# Nanobody substitutions against a thiamine-binding protein domain-containing protein

The target is a bacterial thiamine-binding protein domain-containing protein.

Target sequence: MNANVAIQVLPNVTDDAEVVRIVDEVLDYIKASGYKYYVGPSETSIEGDYEGLMEIVKQCQYIAVKAGCDKVYTYVKITYAPEEKILTIDEKVTKHHQN

Starting nanobody, numbered sequentially along the chain: QVQLQESGGGLVQPGGSLRLSCAASGFDLRLYAMSWVRQAPGEGREWVSDIRPFTGTTYYADSVKGRFTIARDNVKNTLYLLMDSLKSDDTAVYYCARVLREDSGDSRRSYWGQGTQVTVSS

This is the structural model for those sequences.
């Protein structure tokens, strides 16, 4: 494992119910990708190999547009460490949730 | 409409080989994690192998490691399980699946094929 991505997908639609529906389709894709993930209050963290994570970021945007928006704003934070171990989602989440 | 159709099962002698196919429709195999799962008579389902989207990283149960190979053909949208050195313990119905991981274990969005029978006997 050499990367971690935190992604937030914001469909450019005015109806709040449509925002939720489109975001849920994106989350369903992440859940079916086979990558370890954690759904946070504003973003979803995903960990794995860098190449696969970049493809997931790309597909999340395609899915949002296909689900019913003409434009999507996507915010991505990337940790990339090809030769270093990075903190896993469990290590980060356990620090904040078990205390 | 997501559909998965397995084929290629049959009767084979110990030490033999088979190739299972899983034709997928309604989605692009390249974009999703895909699994092979088997069920022997009177047993629960046993995970066999996974393949990840895009990079195609593969994972195997210890019971099949070194003997089975999962692969996909993105042009034909077909998943394969290549089985070598078959043993009687490999006798089962083999299913391909696209499984959604949930915190609660809810699999409502998981899709399974109908299965294909593999029988290994002398």

Every structure and outcome here is a computed prediction, not a measurement.

## Methionine in place of Arg52

In the starting nanobody, the first reference, CDR2 residue Arg52 hydrogen-bonds to the backbone of target Gly34 and rests against target Tyr35. With methionine here, the mutant scores below the reference. It has no reliable modelled pose, but methionine's side chain cannot donate that hydrogen bond, which may be part of the cost.

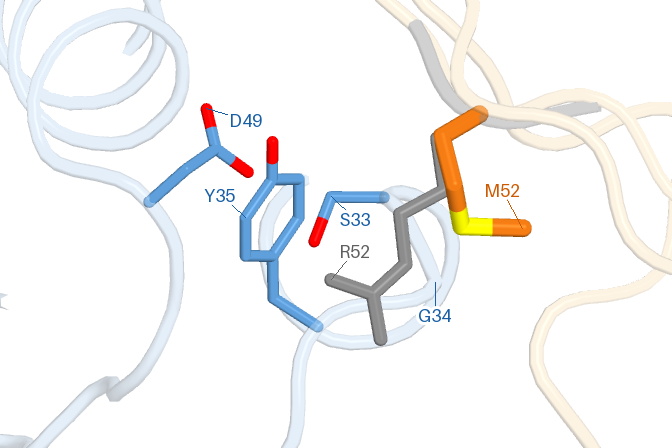
Methionine (orange) in place of Arg52 (gray), overlaid on the reference pose, with target Ser33, Gly34, Tyr35 and Asp49 in blue. Dashes in these pictures mark polar contacts in a single prediction; the text goes by what most predictions agree on, which may be fewer bonds.

## Isoleucine in place of Leu31, methionine in place of Arg52, arginine in place of Val99

The same methionine now comes with two other substitutions. Leu31 in CDR1 contacts target Gln59 and hydrogen-bonds through its backbone to target Tyr29, while Val99 in CDR3 only grazes target Lys31 and Ala32.

This mutant is predicted to bind far better and becomes the reference. Ile31 keeps leucine's contacts and adds packing against target Tyr29, Met52 lies against target Gly34 and Tyr35, and Arg99 remains at the margin. Binder Phe54 gains contact with target Gly52, while binder Leu100 loses target Asp28. Since methionine alone is unfavorable, the gain presumably needs at least one of its companions, but their shares cannot be separated.

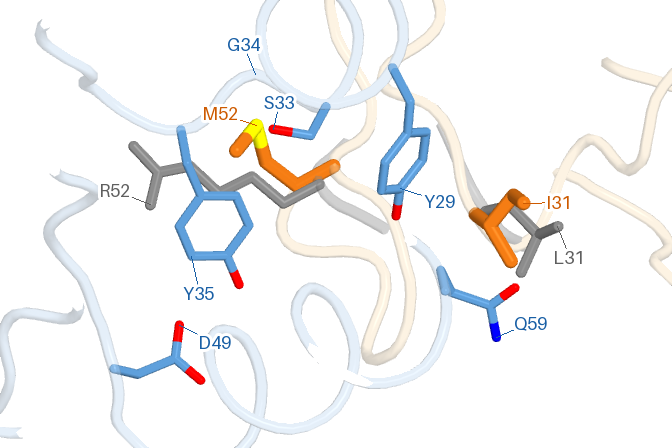
Isoleucine in place of Leu31 and methionine in place of Arg52, with target Tyr29, Gly34, Tyr35 and Gln59.

## Glutamine in place of Arg99

The binder's new Arg99 makes only faint contact with target Lys31 and Ala32. Glutamine here is expected to hurt badly, and leaves the docking uncertain. The direct contacts do not explain this, though arginine might support the shape of CDR3 or supply a useful charge.

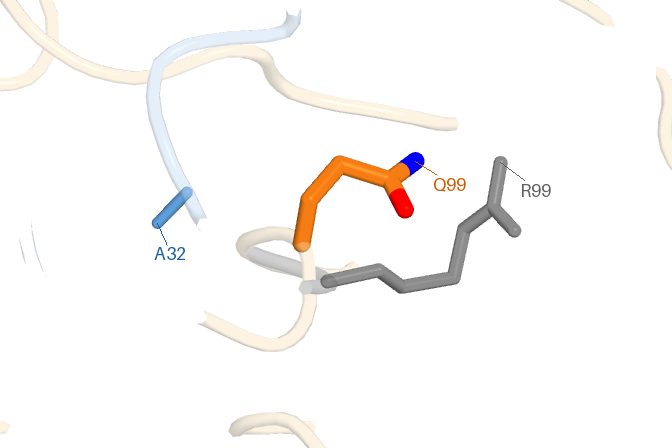
Glutamine in place of Arg99, overlaid on the reference pose beside target Ala32.

## Tyrosine in place of Arg101

Arg101 in CDR3 shares a main-chain hydrogen bond with target Lys31 and lies along target Lys36 and Tyr37. The tyrosine mutant scores far below the reference, with no dependable pose. A rigid ring may be unable to follow the path of the long, flexible arginine.

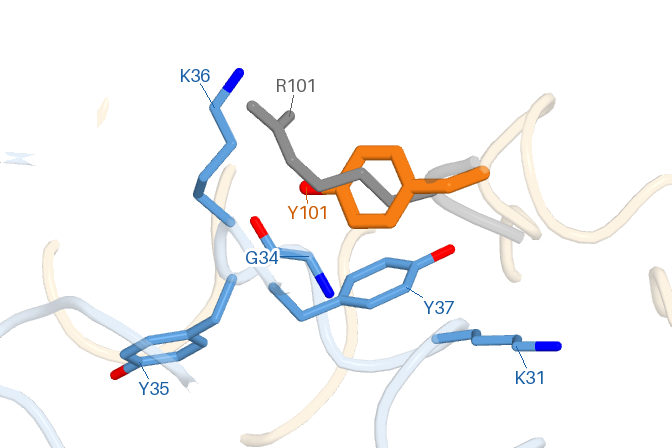
Tyrosine in place of Arg101, with target Lys31, Gly34, Lys36 and Tyr37.

## Glycine in place of Leu100

Leu100, also in CDR3, sits against target Lys31 and Ala32. With glycine, the nanobody is expected to be a much weaker binder and cannot be placed with confidence. Removing the side chain probably costs nonpolar contact with the target helix and loosens the loop.

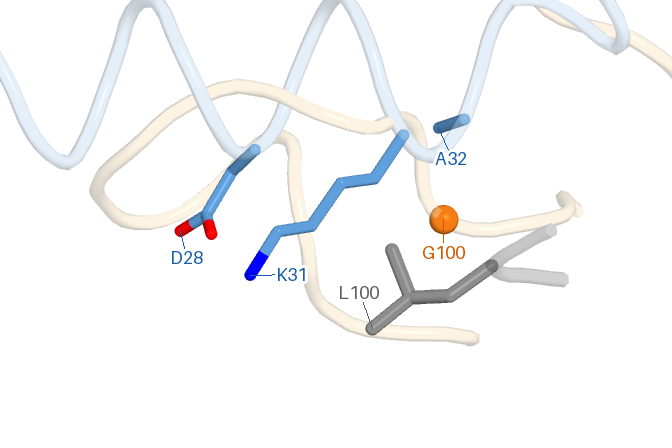
Glycine in place of Leu100, overlaid on the reference pose near target Asp28, Lys31 and Ala32.

## Valine in place of Phe54

In CDR2, Phe54 covers a helical patch formed by target Gly52, Glu55, Ile56 and Gln59. The valine mutant underperforms heavily in silico, and no trustworthy pose emerges. Target Gly52 has no side chain, so it likely leaves room for a flat ring that valine is too short to fill.

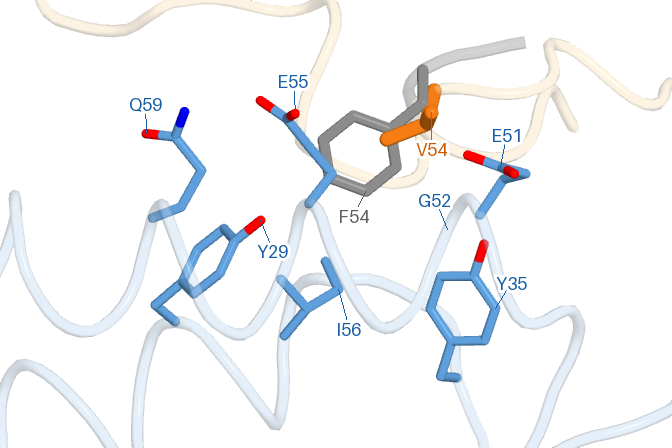
Valine in place of Phe54, with target Tyr35, Gly52, Glu55, Ile56 and Gln59.

## Isoleucine in place of Phe54

Isoleucine, one carbon larger than valine, replaces the same ring over target Gly52, Glu55, Ile56 and Gln59. Predicted binding is far worse than for the reference, again without a settled pose. The two mutants suggest that hydrophobicity alone is insufficient, and that reach or aromatic shape matters.

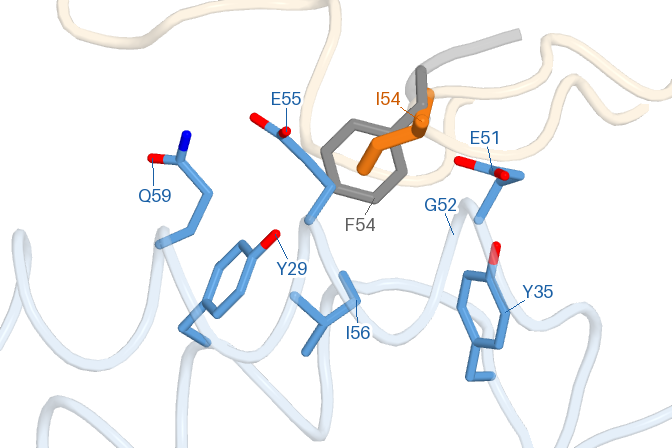
Isoleucine in place of Phe54, facing target Gly52, Glu55, Ile56 and Gln59.

## Glycine in place of Leu100, tyrosine in place of both Arg101 and Arg109

In the reference CDR3, Leu100 contacts target Lys31 and Ala32, Arg101 engages target Lys31, Lys36 and Tyr37, and Arg109 forms a salt bridge with target Asp28. The triple mutant scores far below it.

Gly100 just brushes leucine's former partners, Tyr101 sits against target Asp28 without the main-chain hydrogen bond, and Tyr109 has no consistent partner. The substitutions at 100 and 101 are each very unfavorable alone, so this result says little about Tyr109.

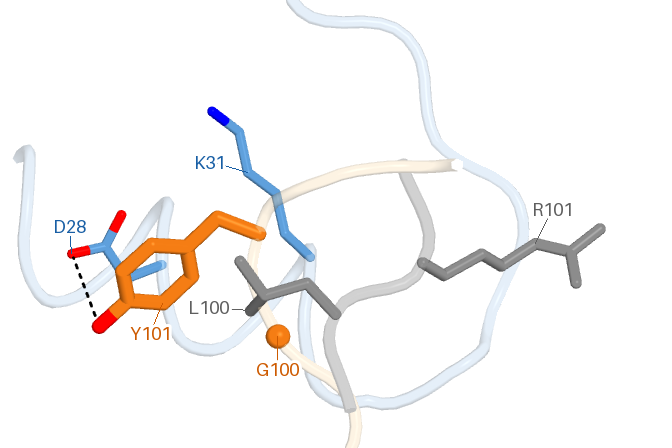
Tyrosine in place of Arg101 and glycine in place of Leu100 near target Asp28 and Lys31, with the reference overlaid on the new pose.

## Histidine in place of both Ile31 and Arg99, tyrosine in place of Phe54

This mutant alters all three binding loops. Ile31 contacts target Tyr29 and Gln59, Phe54 covers the patch around target Gly52, and Arg99 skims target Lys31 and Ala32. The combination is expected to hurt severely and yields no credible pose. Extra polarity at two packing positions could contribute, as could losing Arg99, but no single cause is isolated.

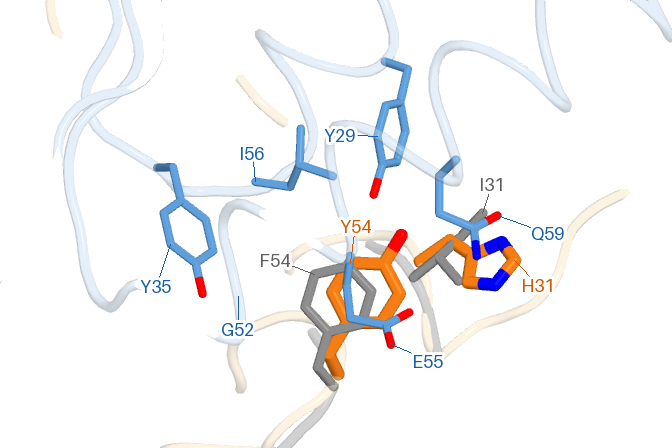
Tyrosine in place of Phe54 and histidine in place of Ile31, overlaid on the reference pose with target Tyr29, Gly52, Glu55 and Gln59.

## Lysine in place of Thr55

Thr55 in CDR2 has no lasting contact with the target. The lysine mutant outperforms the reference in silico and takes its place. Lys55 comes just within reach of target Asp49, and neighboring binder Phe54 adds contact with target Tyr35. Charge attraction and a better-seated ring are plausible reasons, although no salt bridge is modelled.

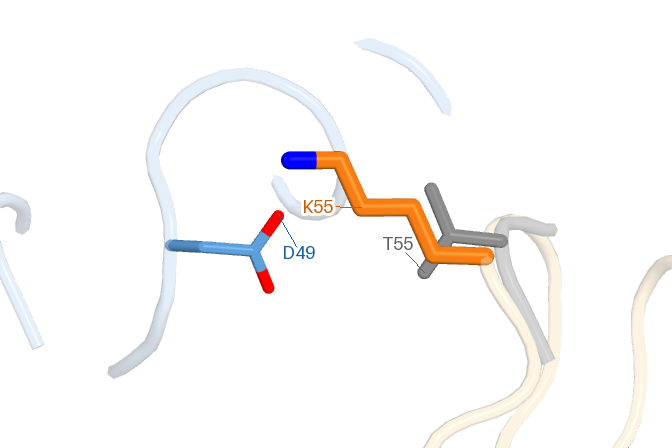
Lysine in place of Thr55, beside target Asp49.

## Leucine in place of Ile31, glycine in place of Leu100, tyrosine in place of Arg101

Binder Ile31 meets target Tyr29 and Gln59, and Leu100 meets target Lys31 and Ala32. Binder Arg101 now hydrogen-bonds through its backbone to both target Lys31 and Tyr37, while lying along target Gly34, Lys36 and Tyr37. Replacing all three gives a mutant predicted to bind far worse.

Leu31 keeps isoleucine's contacts, but Gly100 disengages and Tyr101 shifts to target Asp28 and Lys31, hydrogen-bonding to the aspartate. Binder Asp103 gains a salt bridge with target Lys31. Meanwhile, binder Ala33 loses its main-chain bond to target Ala32, and binder Met52 and Arg109 lose packing against target Tyr35 and Asp28, respectively. A rearranged CDR3 seems to disturb the other loops too.

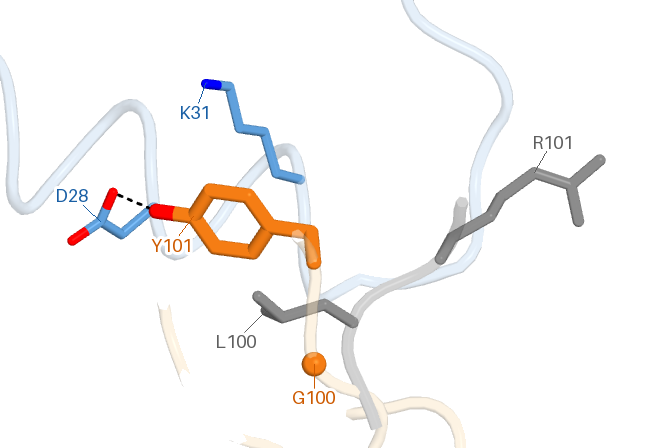
Tyrosine in place of Arg101 and glycine in place of Leu100, with target Asp28 and Lys31 and the reference superimposed on the new pose.

## Isoleucine in place of Met52

Binder Met52 rests on the target loop at Gly34 and Tyr35. With isoleucine, the mutant scores far below the reference and its placement is unresolved. Methionine and arginine both reach this loop in modelled complexes, so a shorter side chain that branches near the backbone may fit poorly.

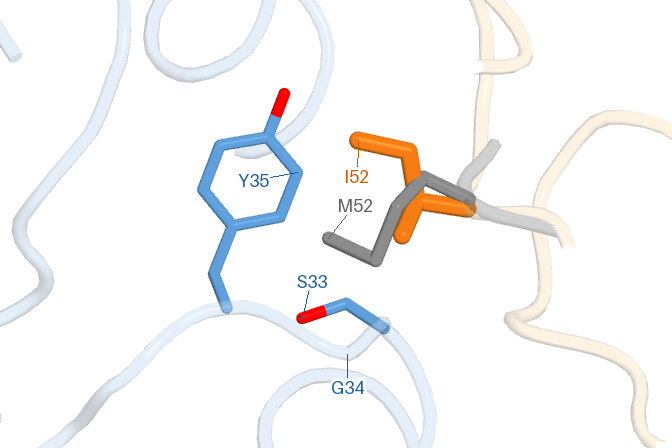
Isoleucine in place of Met52, overlaid on the reference pose with target Ser33, Gly34 and Tyr35.

## Tyrosine in place of Arg109

Binder Arg109 lies against target Asp28 and forms a salt bridge with it. Tyrosine on its own is expected to help, and this mutant becomes the reference.

Tyr109 makes no persistent target contact. Binder Asp103 gains a backbone hydrogen bond to target Tyr37, while binder Leu100 loses contact with target Ala32. The benefit looks indirect: giving up the salt bridge may let CDR3 settle toward the target strand.

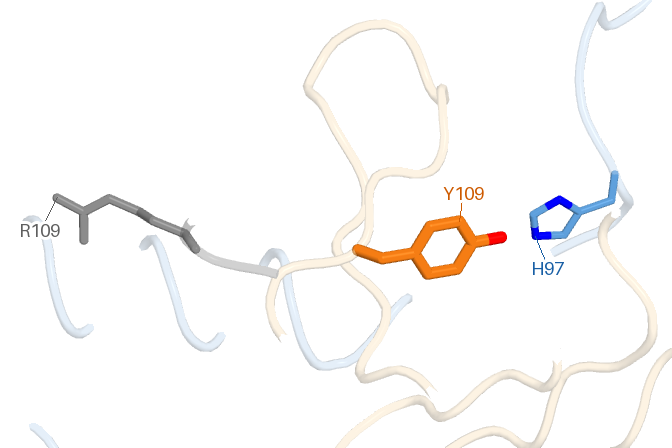
Tyrosine in place of Arg109, with target His97 and the previous reference overlaid on the new pose.

## Asparagine in place of Tyr32

Tyr32 in CDR1 leans against target Tyr29 and Ala32. The asparagine mutant is expected to be a far weaker binder and has no well-defined pose. A small polar amide probably cannot replace the ring's broad contact with this helix.

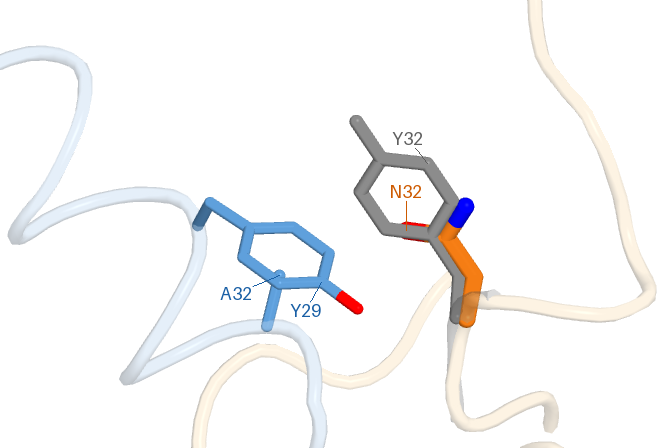
Asparagine in place of Tyr32, overlaid on the reference pose beside target Tyr29 and Ala32.

## Tryptophan in place of Arg101

Binder Arg101 runs along target Gly34, Lys36 and Tyr37, with backbone hydrogen bonds to target Lys31 and Tyr37. Tryptophan here underperforms in silico.

Both hydrogen bonds survive, but Trp101 packs only against target Gly34, and binder Met52 loses target Tyr35. As with tyrosine, an aromatic side chain appears less able than arginine to follow this surface, even when the backbone bonds hold.

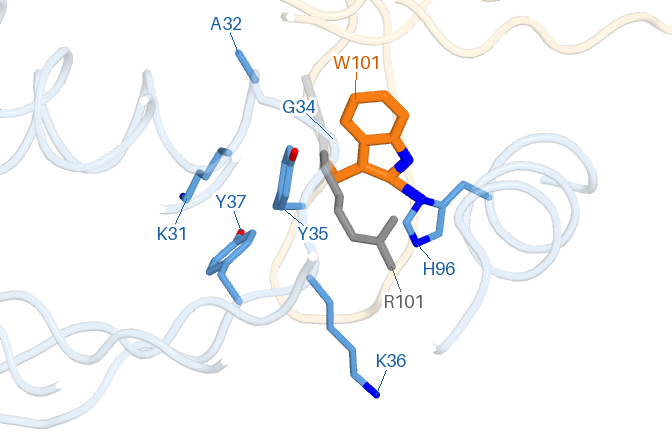
Tryptophan in place of Arg101, with target Lys31, Gly34, Tyr35, Lys36 and Tyr37.

## Lysine in place of Glu102

Glu102 in CDR3 makes only glancing contact with target Tyr37. Reversing its charge with lysine is expected to hurt. Lys102 is just as peripheral, but binder Asp103 loses a hydrogen bond to target Tyr37. Repulsion from target Lys31, which pairs with Glu102 in the starting complex, might also contribute.

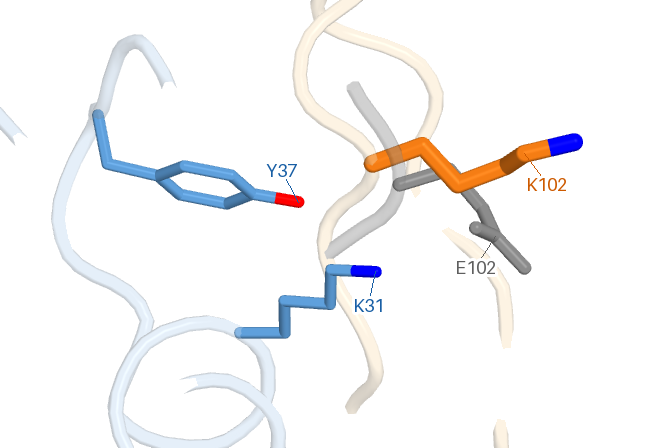
Lysine in place of Glu102, with target Lys31 and Tyr37.

## Glycine in place of Leu100, with Lys55 and Tyr109 present

In the current reference, Leu100 packs only against target Lys31. The glycine mutant is predicted to bind worse, though the drop is smaller than in the earlier background.

Gly100 hardly reaches target Lys31 and Ala32. Binder Arg101 now rests against target Lys31, but loses its main-chain bond to that residue and its packing against target Gly34 and Lys36. This suggests that leucine helps hold its neighbor in position.

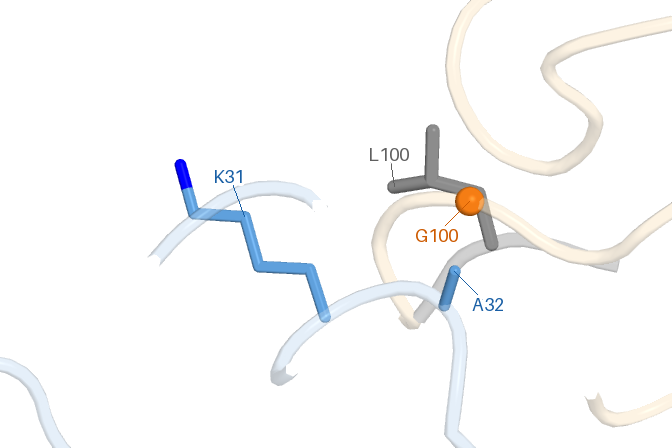
Glycine in place of Leu100, beside target Lys31 and Ala32.

## Tryptophan in place of Tyr59

Tyr59 in the binder's CDR2 has no regular partner on the target. The tryptophan mutant scores about level with the reference and is not carried forward. Trp59 contacts target Val93 and the pose shifts, so the added contact comes with no clear predicted gain.

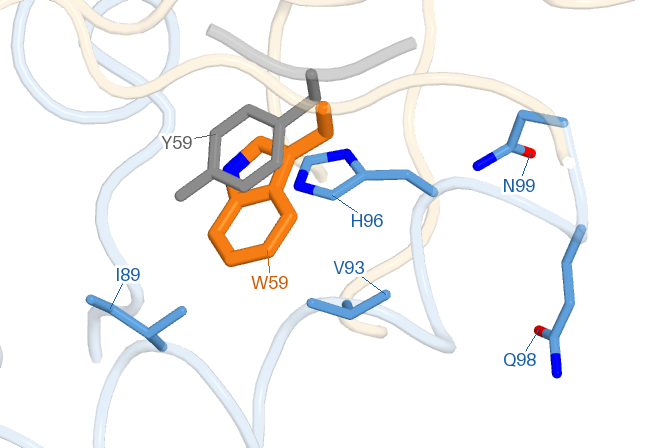
Tryptophan in place of Tyr59, with target Ile89, Val93 and His96.

## The best design and what the predictions favor

The best design has isoleucine in place of Leu31, methionine in place of Arg52, lysine in place of Thr55, arginine in place of Val99 and tyrosine in place of Arg109. It is predicted to bind far better than the starting nanobody, with a confidently modelled interface.

Its sequence: QVQLQESGGGLVQPGGSLRLSCAASGFDLRIYAMSWVRQAPGEGREWVSDIMPFKGTTYYADSVKGRFTIARDNVKNTLYLLMDSLKSDDTAVYYCARRLREDSGDSRYSYWGQGTQVTVSS

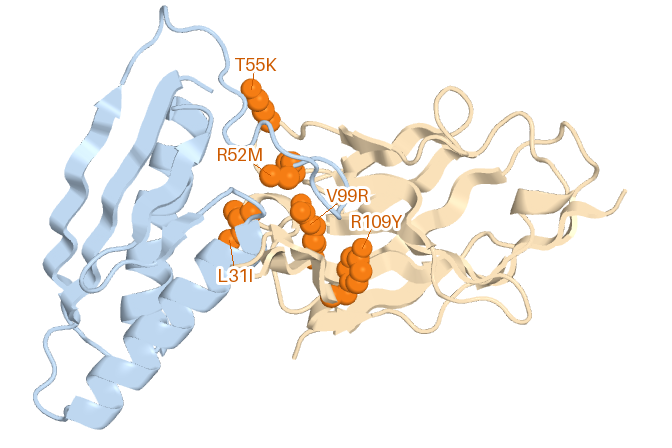
The whole complex, with the target in pale blue, the binder in pale orange and side chains that differ from the start as orange spheres.

The predictions favor a binder that follows the target's helix, loop and strand from Tyr29 to Tyr37 and also covers the helix around target Gly52. Backbone hydrogen bonds from binder Ile31, Ala33, Arg101 and Asp103 anchor the first stretch, where binder Pro53 also contacts target Ser33 and Tyr35. On the second helix, binder Arg30 forms a salt bridge with target Glu55.

The preferred packing side chains on the binder are aromatic rings at 32 and 54, an aliphatic residue at 31, leucine at 100 and a long, flexible arginine at 101. Unbranched methionine suits 52 when Ile31 and Arg99 accompany it. At the edges, the predictions prefer lysine at 55, arginine at 99, glutamate at 102 and tyrosine at 109, despite little direct contact.

They argue against valine or isoleucine at 54, isoleucine at 52, asparagine at 32, glutamine at 99, glycine at 100, aromatic rings at 101 and lysine at 102. In these models, keeping CDR3 aligned with target Lys31 through Tyr37 appears to matter more than keeping the salt bridge to target Asp28.